# Mutating a minibinder against an Rrf2 family regulator

The target was an Rrf2 family transcriptional regulator from Chloroflexota, possibly a single domain of it.

Target sequence: MSLGGRATTRDTRLAVAVHILTLLAQQSEADPLTSERIAGSVNTNPVFIRRILGLLSRAGLVASQPGVGGGWRLRRDAASISLLDVYEAVGAGPLLALHHRMPNPDCLIGRNIQRTLLNYFGEAEAAFKDVLARQTIAQVLETAQEGELSSPA

Starting binder sequence: SDLSDEEWEAFMELMARGISSKQLERLFDRMDALRSEDERRRFSLIVEAMAEGMSREEADAYVAALQ

The predicted pose of the binder on its target:
Amino acid sequence: MSLGGRATTRDTRLAVAVHILTLLAQQSEADPLTSERIAGSVNTNPVFIRRILGLLSRAGLVASQPGVGGGWRLRRDAASISLLDVYEAVGAGPLLALHHRMPNPDCLIGRNIQRTLLNYFGEAEAAFKDVLARQTIAQVLETAQEGELSSPA
Amino acid sequence: SDLSDEEWEAFMELMARGISSKQLERLFDRMDALRSEDERRRFSLIVEAMAEGMSREEADAYVAALQ
């Protein structure tokens, strides 16, 4: 029950943020996109989209253009925005969680396991971040436009 | 200003349960308007209770009883 909700939240924020930025990268030929139009593509609540846009704006990735005919646009070249930039902008907590409570310190394993796991989890998280750092919004846009490369196993 | 992971999860669950855009906006606006750390924490608990299926009134009463 509670575990399933927690695991879904972080992934959804990143996926939606990348989707938003990819739409904005495509729009460089047209008017700024409104939150409503972005929400239409993502197929989600526009209020949620505005919340994510707020995170991206604070990270310097997007800017709003106020007024009639306004909307959202990228603040940086899509080729300069890595997926790691997006991951950090959405403020996700640690990738791999430790125990909710401190393990039993009277047990040799209990008192040592969290420090041991932090070493391994740190290496895994660094590798995860390294992969994201190598990919850009421009590359995501290019791949999405080709379409023929999207066959997940 | 930033939501905690627990708050994000709660809002995601509310959306999955079909909260309207107006209701969602009111909850975000309320959370952003609260300046007291204690008041904001109480409101976060209200949102979490709503995410578990309580009406707003039920959530208000539930959280009040915890204090």

All structures here were predicted, and every change in binding came from a computational assessment of those structures rather than from measurement.

## Step 1: W8S

The mutation W8S, in the binder's first helix, greatly reduced predicted binding. In the starting design, W8 lay against target residues T9, R13, F48, R51, I52 and L55. A tryptophan ring can cover both hydrophobic side chains and the long stems of arginines, whereas serine is too small to do either. The variant could not be placed on the target with confidence, probably because so much packing had been removed. The starting design remained the running best.

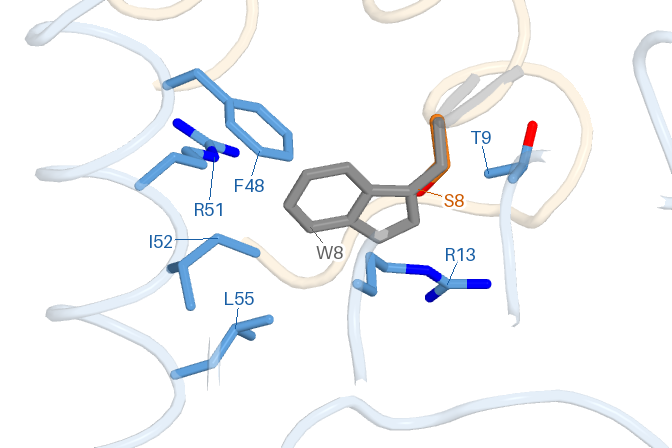
W8S laid onto the earlier pose near target T9, R13, F48, R51, I52 and L55, with the old side chain gray, the new one orange and target residues blue. Each close-up shows one of several predicted models, with close polar atoms joined by dashes; only those that persist from model to model count as bonds in the text.

## Step 2: W8Q+E25D

The pair W8Q+E25D was predicted to impair binding severely and was discarded. No reliable arrangement of the complex emerged. Glutamine reaches further than serine, but its polar amide is a poor substitute for an aromatic ring beside target F48, I52 and L55. In the binder's second helix, E25 had rested on target V47, which a shorter aspartate might not reach. Losing tryptophan could have been enough to explain the result, so the effect of E25D remained unknown.

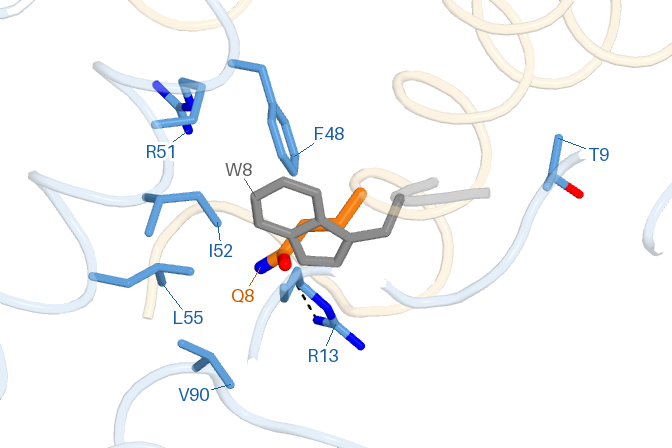
W8Q with target T9, R13, F48, R51, I52, L55 and V90.

## Step 3: L3Q+D32I

With L3Q+D32I, predicted binding was sharply reduced, and the running best stayed the same. Both original residues had engaged target R51: binder L3 packed against it from the opening loop, and binder D32 formed a salt bridge from the second helix. Glutamine made the first position more polar, while isoleucine removed the charge from the second. Either change, or both, might explain why the binder's placement became uncertain.

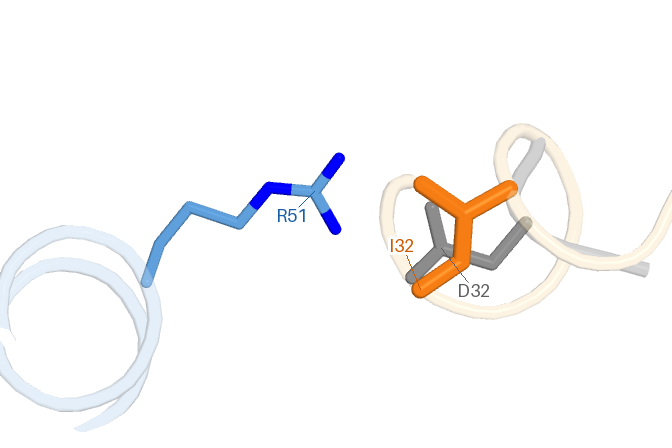
D32I laid onto the earlier pose beside target R51.

## Step 4: E9D+L24F

Combining E9D+L24F was predicted to be very harmful, and neither mutation was kept. Binder E9, in the first helix, had only grazed target T9, whereas binder L24, in the second, sat against target N45 and V47. Phenylalanine is hydrophobic like leucine, but its larger, rigid ring may have fitted poorly there. With no dependable model of the complex and a second mutation present, that explanation was tentative.

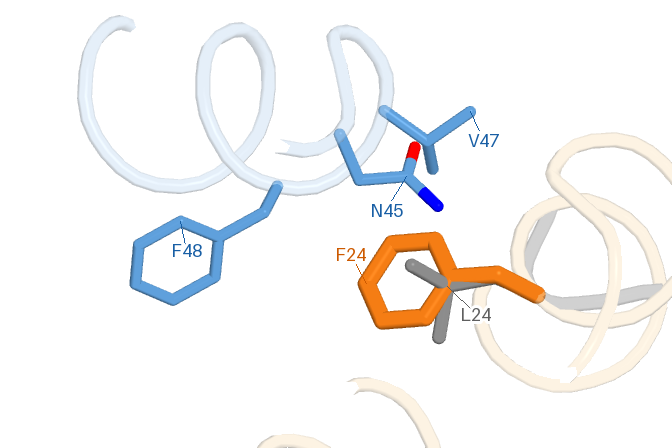
L24F laid onto the earlier pose near target N45, V47 and F48.

## Step 5: F28R

F28R, in the binder's second helix, strongly impaired predicted binding and was dropped. The phenylalanine had lain against target V47 and R51, and the variant had no well-defined position on the target. The likely cost was the loss of a broad, flat ring suited to both the valine and the arginine stem. Bringing a positive charge near target R51 may have added to it.

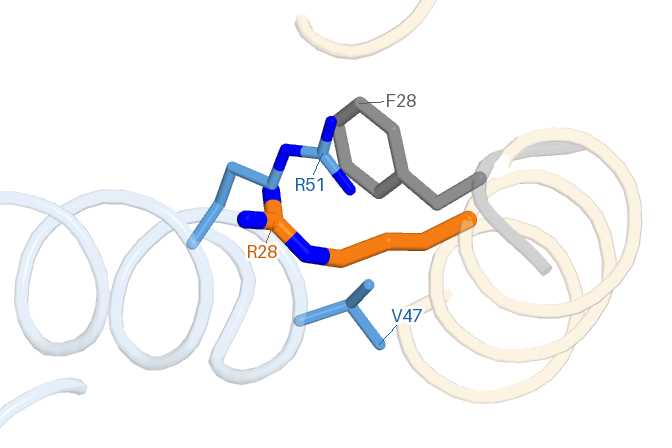
F28R laid onto the earlier pose beside target V47 and R51.

## Step 6: M12D+E13N

The neighboring mutations M12D+E13N, in the binder's first helix, improved predicted binding. Binder M12 had packed against target T9, T12 and F48. The aspartate instead touched target D11 and T12, forming hydrogen bonds to both the side chain and the backbone of that threonine. Carboxylates are good acceptors for such loop donors, although this one also sat near the like charge of target D11. Binder E13 had made no lasting contact, and N13 only brushed target R10.

Elsewhere, binder I19 gained a backbone hydrogen bond to target N45, binder F28 reached target F48, and binder D5 came near the negative charge of target D11. The benefit could not be assigned to one mutation or contact. Both mutations were carried forward in the new running best.

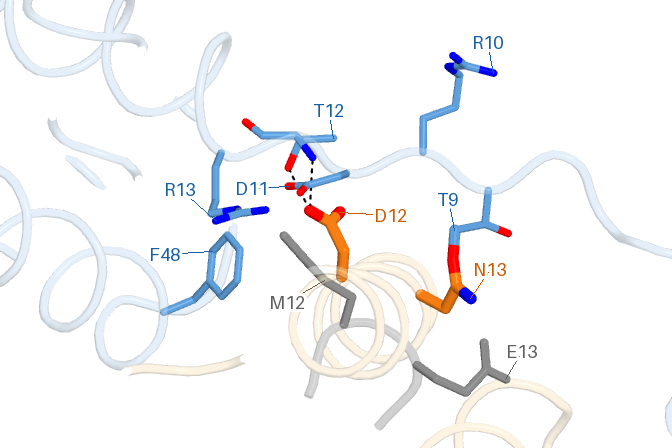
M12D+E13N with target T9, R10, D11, T12, R13 and F48.

## Step 7: F11V

F11V, in the binder's first helix, was predicted to be helpful and joined the running best. The phenylalanine had made no consistent contact with the target, yet the smaller valine packed against target F48. A compact side chain may have let the helix settle more comfortably around that ring.

Other contacts shifted too. Binder W8 gained contact with target D11, while binder D5 was no longer close to that like charge. Binder L3 lost its packing against target R51, as did binder F28 against target F48.

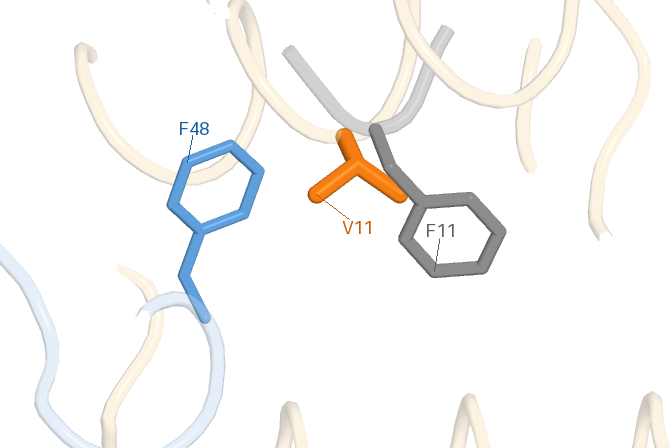
F11V beside target F48.

## Step 8: I19E+L24M

Predicted binding was greatly reduced by I19E+L24M, so the pair was set aside. Binder I19, in the loop between the first two helices, had made a backbone hydrogen bond to target N45, while binder L24 nestled against target N45, V47 and F48. The variant gave no trustworthy bound structure. A new charge might have disturbed the loop, or flexible methionine might have matched the surface less well than branched leucine, but the effects could not be separated.

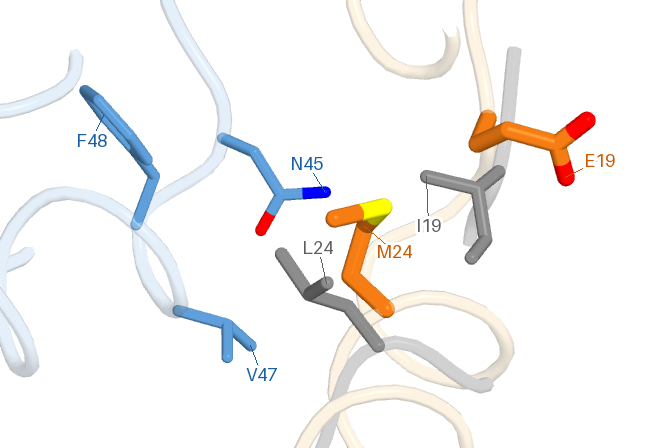
I19E+L24M with target N45, V47 and F48.

## Step 9: D32Q

D32Q was predicted to impair binding severely and was not retained. Glutamine can form hydrogen bonds but cannot replace the salt bridge between binder D32 and target R51, and the complex was no longer modelled with confidence. Unlike step 3, this step changed position 32 alone. It suggested that a negative charge mattered here and that polarity by itself was insufficient.

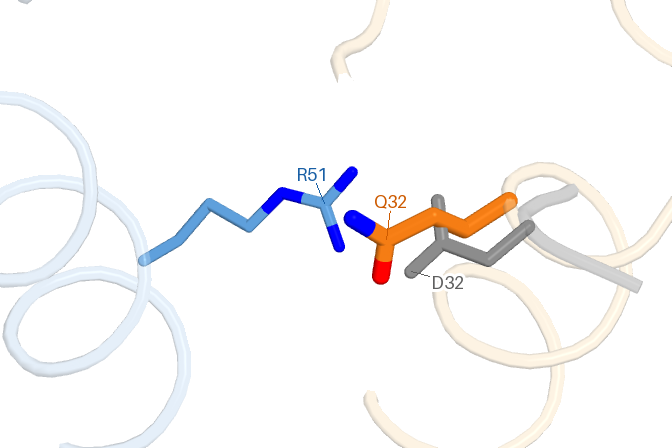
D32Q laid onto the earlier pose beside target R51.

## Step 10: D12I

D12I left predicted binding essentially unchanged. Isoleucine gave up the hydrogen bonds to target T12, but it packed against target D11 and F48 and removed a negative charge from beside the target's aspartate. Meanwhile, binder D5 came near target D11 again, and binder W8 lost contact with it. Hydrophobic packing and polar bonding seemed to be roughly equal alternatives at this position. The running best kept D12.

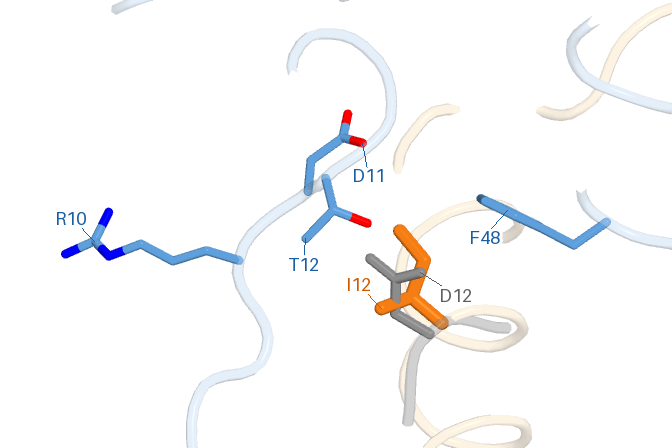
D12I with target R10, D11, T12 and F48.

## Step 11: S21W

S21W, near the start of the binder's second helix, was predicted to be highly harmful and was rejected. Serine had formed a hydrogen bond to target N45. Tryptophan removed that hydroxyl and introduced a bulky ring where the two proteins approached closely. Lost bonding, crowding or both could explain why no convincing bound arrangement was found.

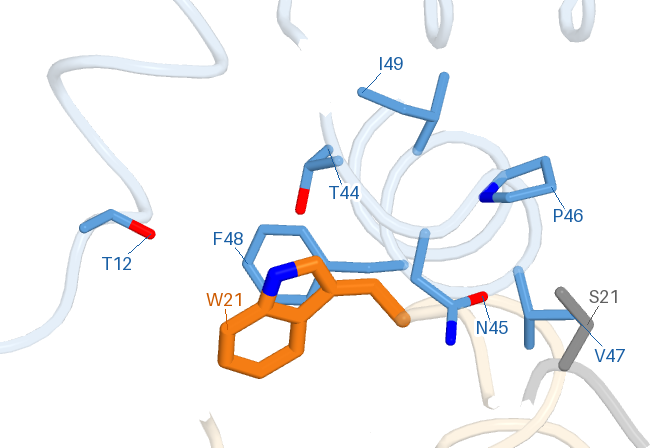
S21W laid onto the earlier pose near target T12, T44, N45, P46, V47, F48 and I49.

## Step 12: A16H

A16H, in the binder's first helix, improved predicted binding and became part of the running best. Neither alanine nor histidine made a persistent contact with the target. Elsewhere, binder D5 came near the like charge of target D11, and binder W8 stopped touching that residue. Neither shift was obviously favorable, so the contacts did not explain the improvement.

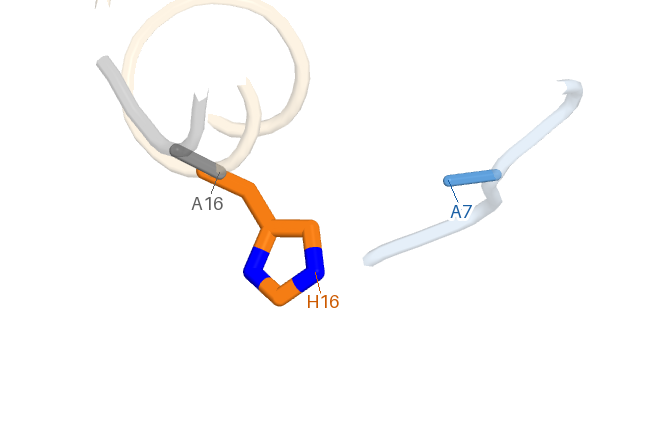
A16H with target A7.

## Step 13: D5W

With D5W, early in the binder's first helix, predicted binding was much reduced. Despite its proximity to target D11, binder D5 had formed a salt bridge with target R13 and a hydrogen bond to the backbone of target G93. Tryptophan made only glancing contact with that arginine. The aspartate's polar interactions were apparently worth more than added bulk or relief from repulsion, and D5 was retained.

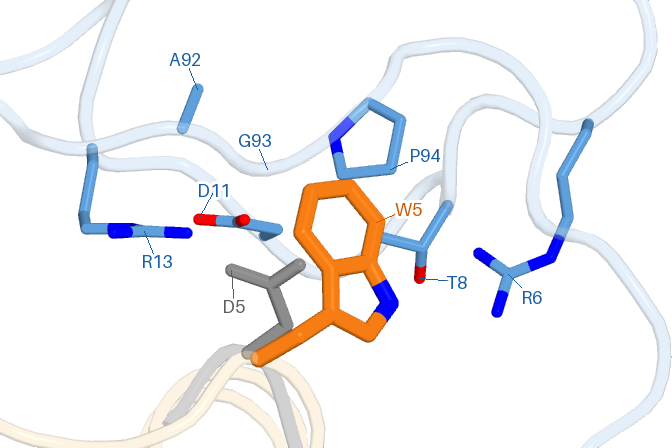
D5W with target R6, T8, D11, R13, A92, G93 and P94.

## Step 14: D12I+Q23E

D12I+Q23E was predicted to impair binding, and the running best stood. As in step 10, binder I12 exchanged hydrogen bonds to target T12 for packing against target F48, while still touching target D11. Position 23, in the binder's second helix, had no stable contact before or after. Because D12I alone had been predicted to be harmless, suspicion fell on the added charge of Q23E. However, the binder now also carried H16, so the comparison was imperfect, and the contacts did not settle the cause.

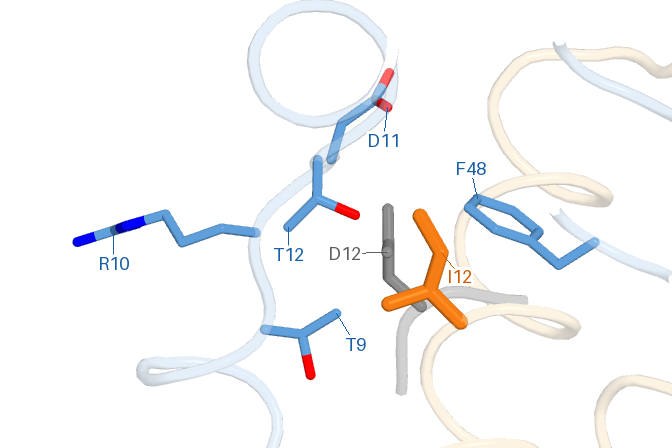
D12I with target T9, R10, D11, T12 and F48.

## Step 15: M54Q

M54Q greatly reduced predicted binding and was not adopted. This binder loop position made no sustained contact with the target as either residue, so the interface offered no direct explanation. One possibility was that methionine helped hold the binder's own helices together in a way that polar glutamine could not.

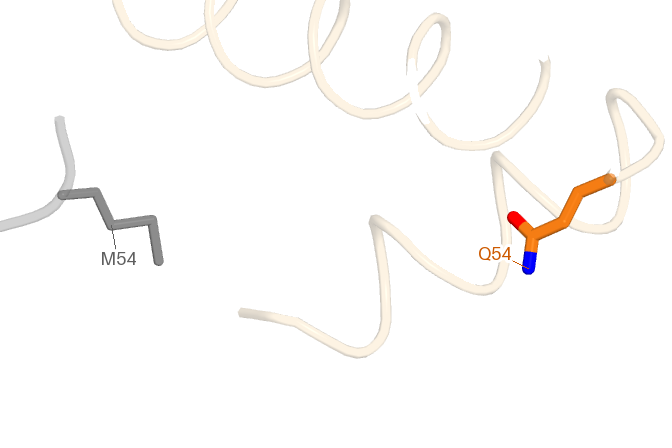
M54Q with the old binder laid onto the new pose and no target residue near enough to draw.

## Step 16: F28I

F28I was predicted to be very harmful, leaving the running best as it was. Binder F28 had covered target V47 and R51, and with isoleucine the binder could not be positioned reliably. Unlike the arginine of step 5, isoleucine kept the site hydrophobic and uncharged. Together, the two results suggested that the ring's size and flat shape mattered beyond hydrophobicity alone.

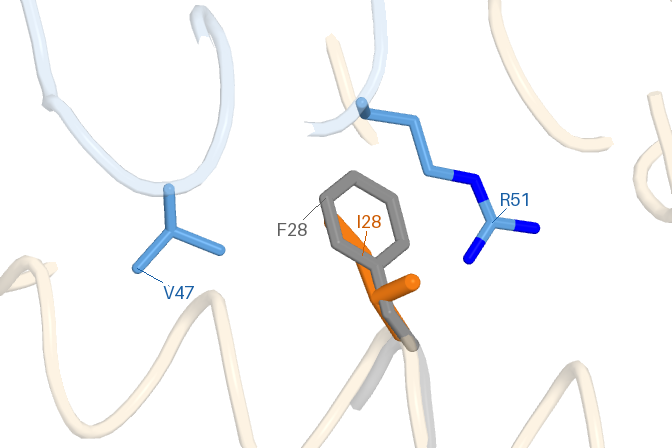
F28I laid onto the earlier pose beside target V47 and R51.

## The final design: F11V+M12D+E13N+A16H

The best design overall was the one from step 12, carrying F11V+M12D+E13N+A16H. Its predicted binding was greatly improved over the start, and its interface was modelled with confidence.

Final binder sequence: SDLSDEEWEAVDNLMHRGISSKQLERLFDRMDALRSEDERRRFSLIVEAMAEGMSREEADAYVAALQ

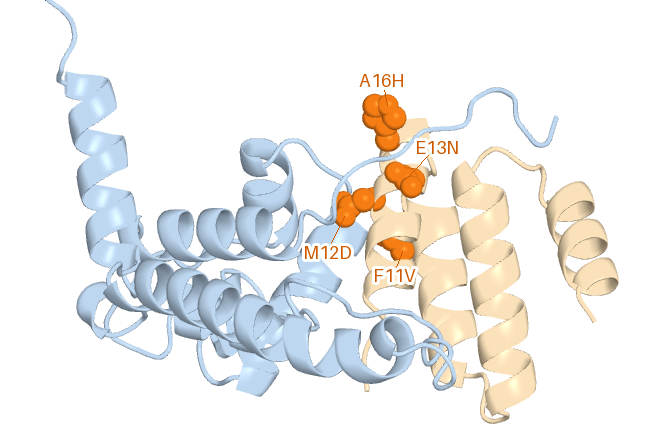
The whole final complex, with the target pale blue, the binder pale orange and the side chains that differ from the start as orange spheres.

## What this target wants from a binder

The predictions favored two aromatic anchors on the binder: W8 against target R13, F48, R51, I52 and L55, and F28 against target V47 and R51. Smaller hydrophobic side chains at binder V11, M15 and L24 completed the packing around target F48. Leucine appeared preferable at position 24, although it was only ever replaced alongside another mutation.

Around this core, the favored design met the target's arginines with aspartates. Binder D5 paired with target R13 and binder D32 with target R51, and replacing either sharply reduced predicted binding. Binder D2 bridged to target R51 and R58 but was never varied. A small hydrogen-bonding residue suited binder position 21, opposite target N45. Position 12 accepted either aspartate, bonding to target T12, or isoleucine, packing against target F48.

The predictions argued against replacing the anchor rings, neutralizing binder D5 or D32, or putting tryptophan at position 21. They also cautioned against treating positions without target contacts as freely changeable, since they favored histidine at binder position 16 and methionine at 54.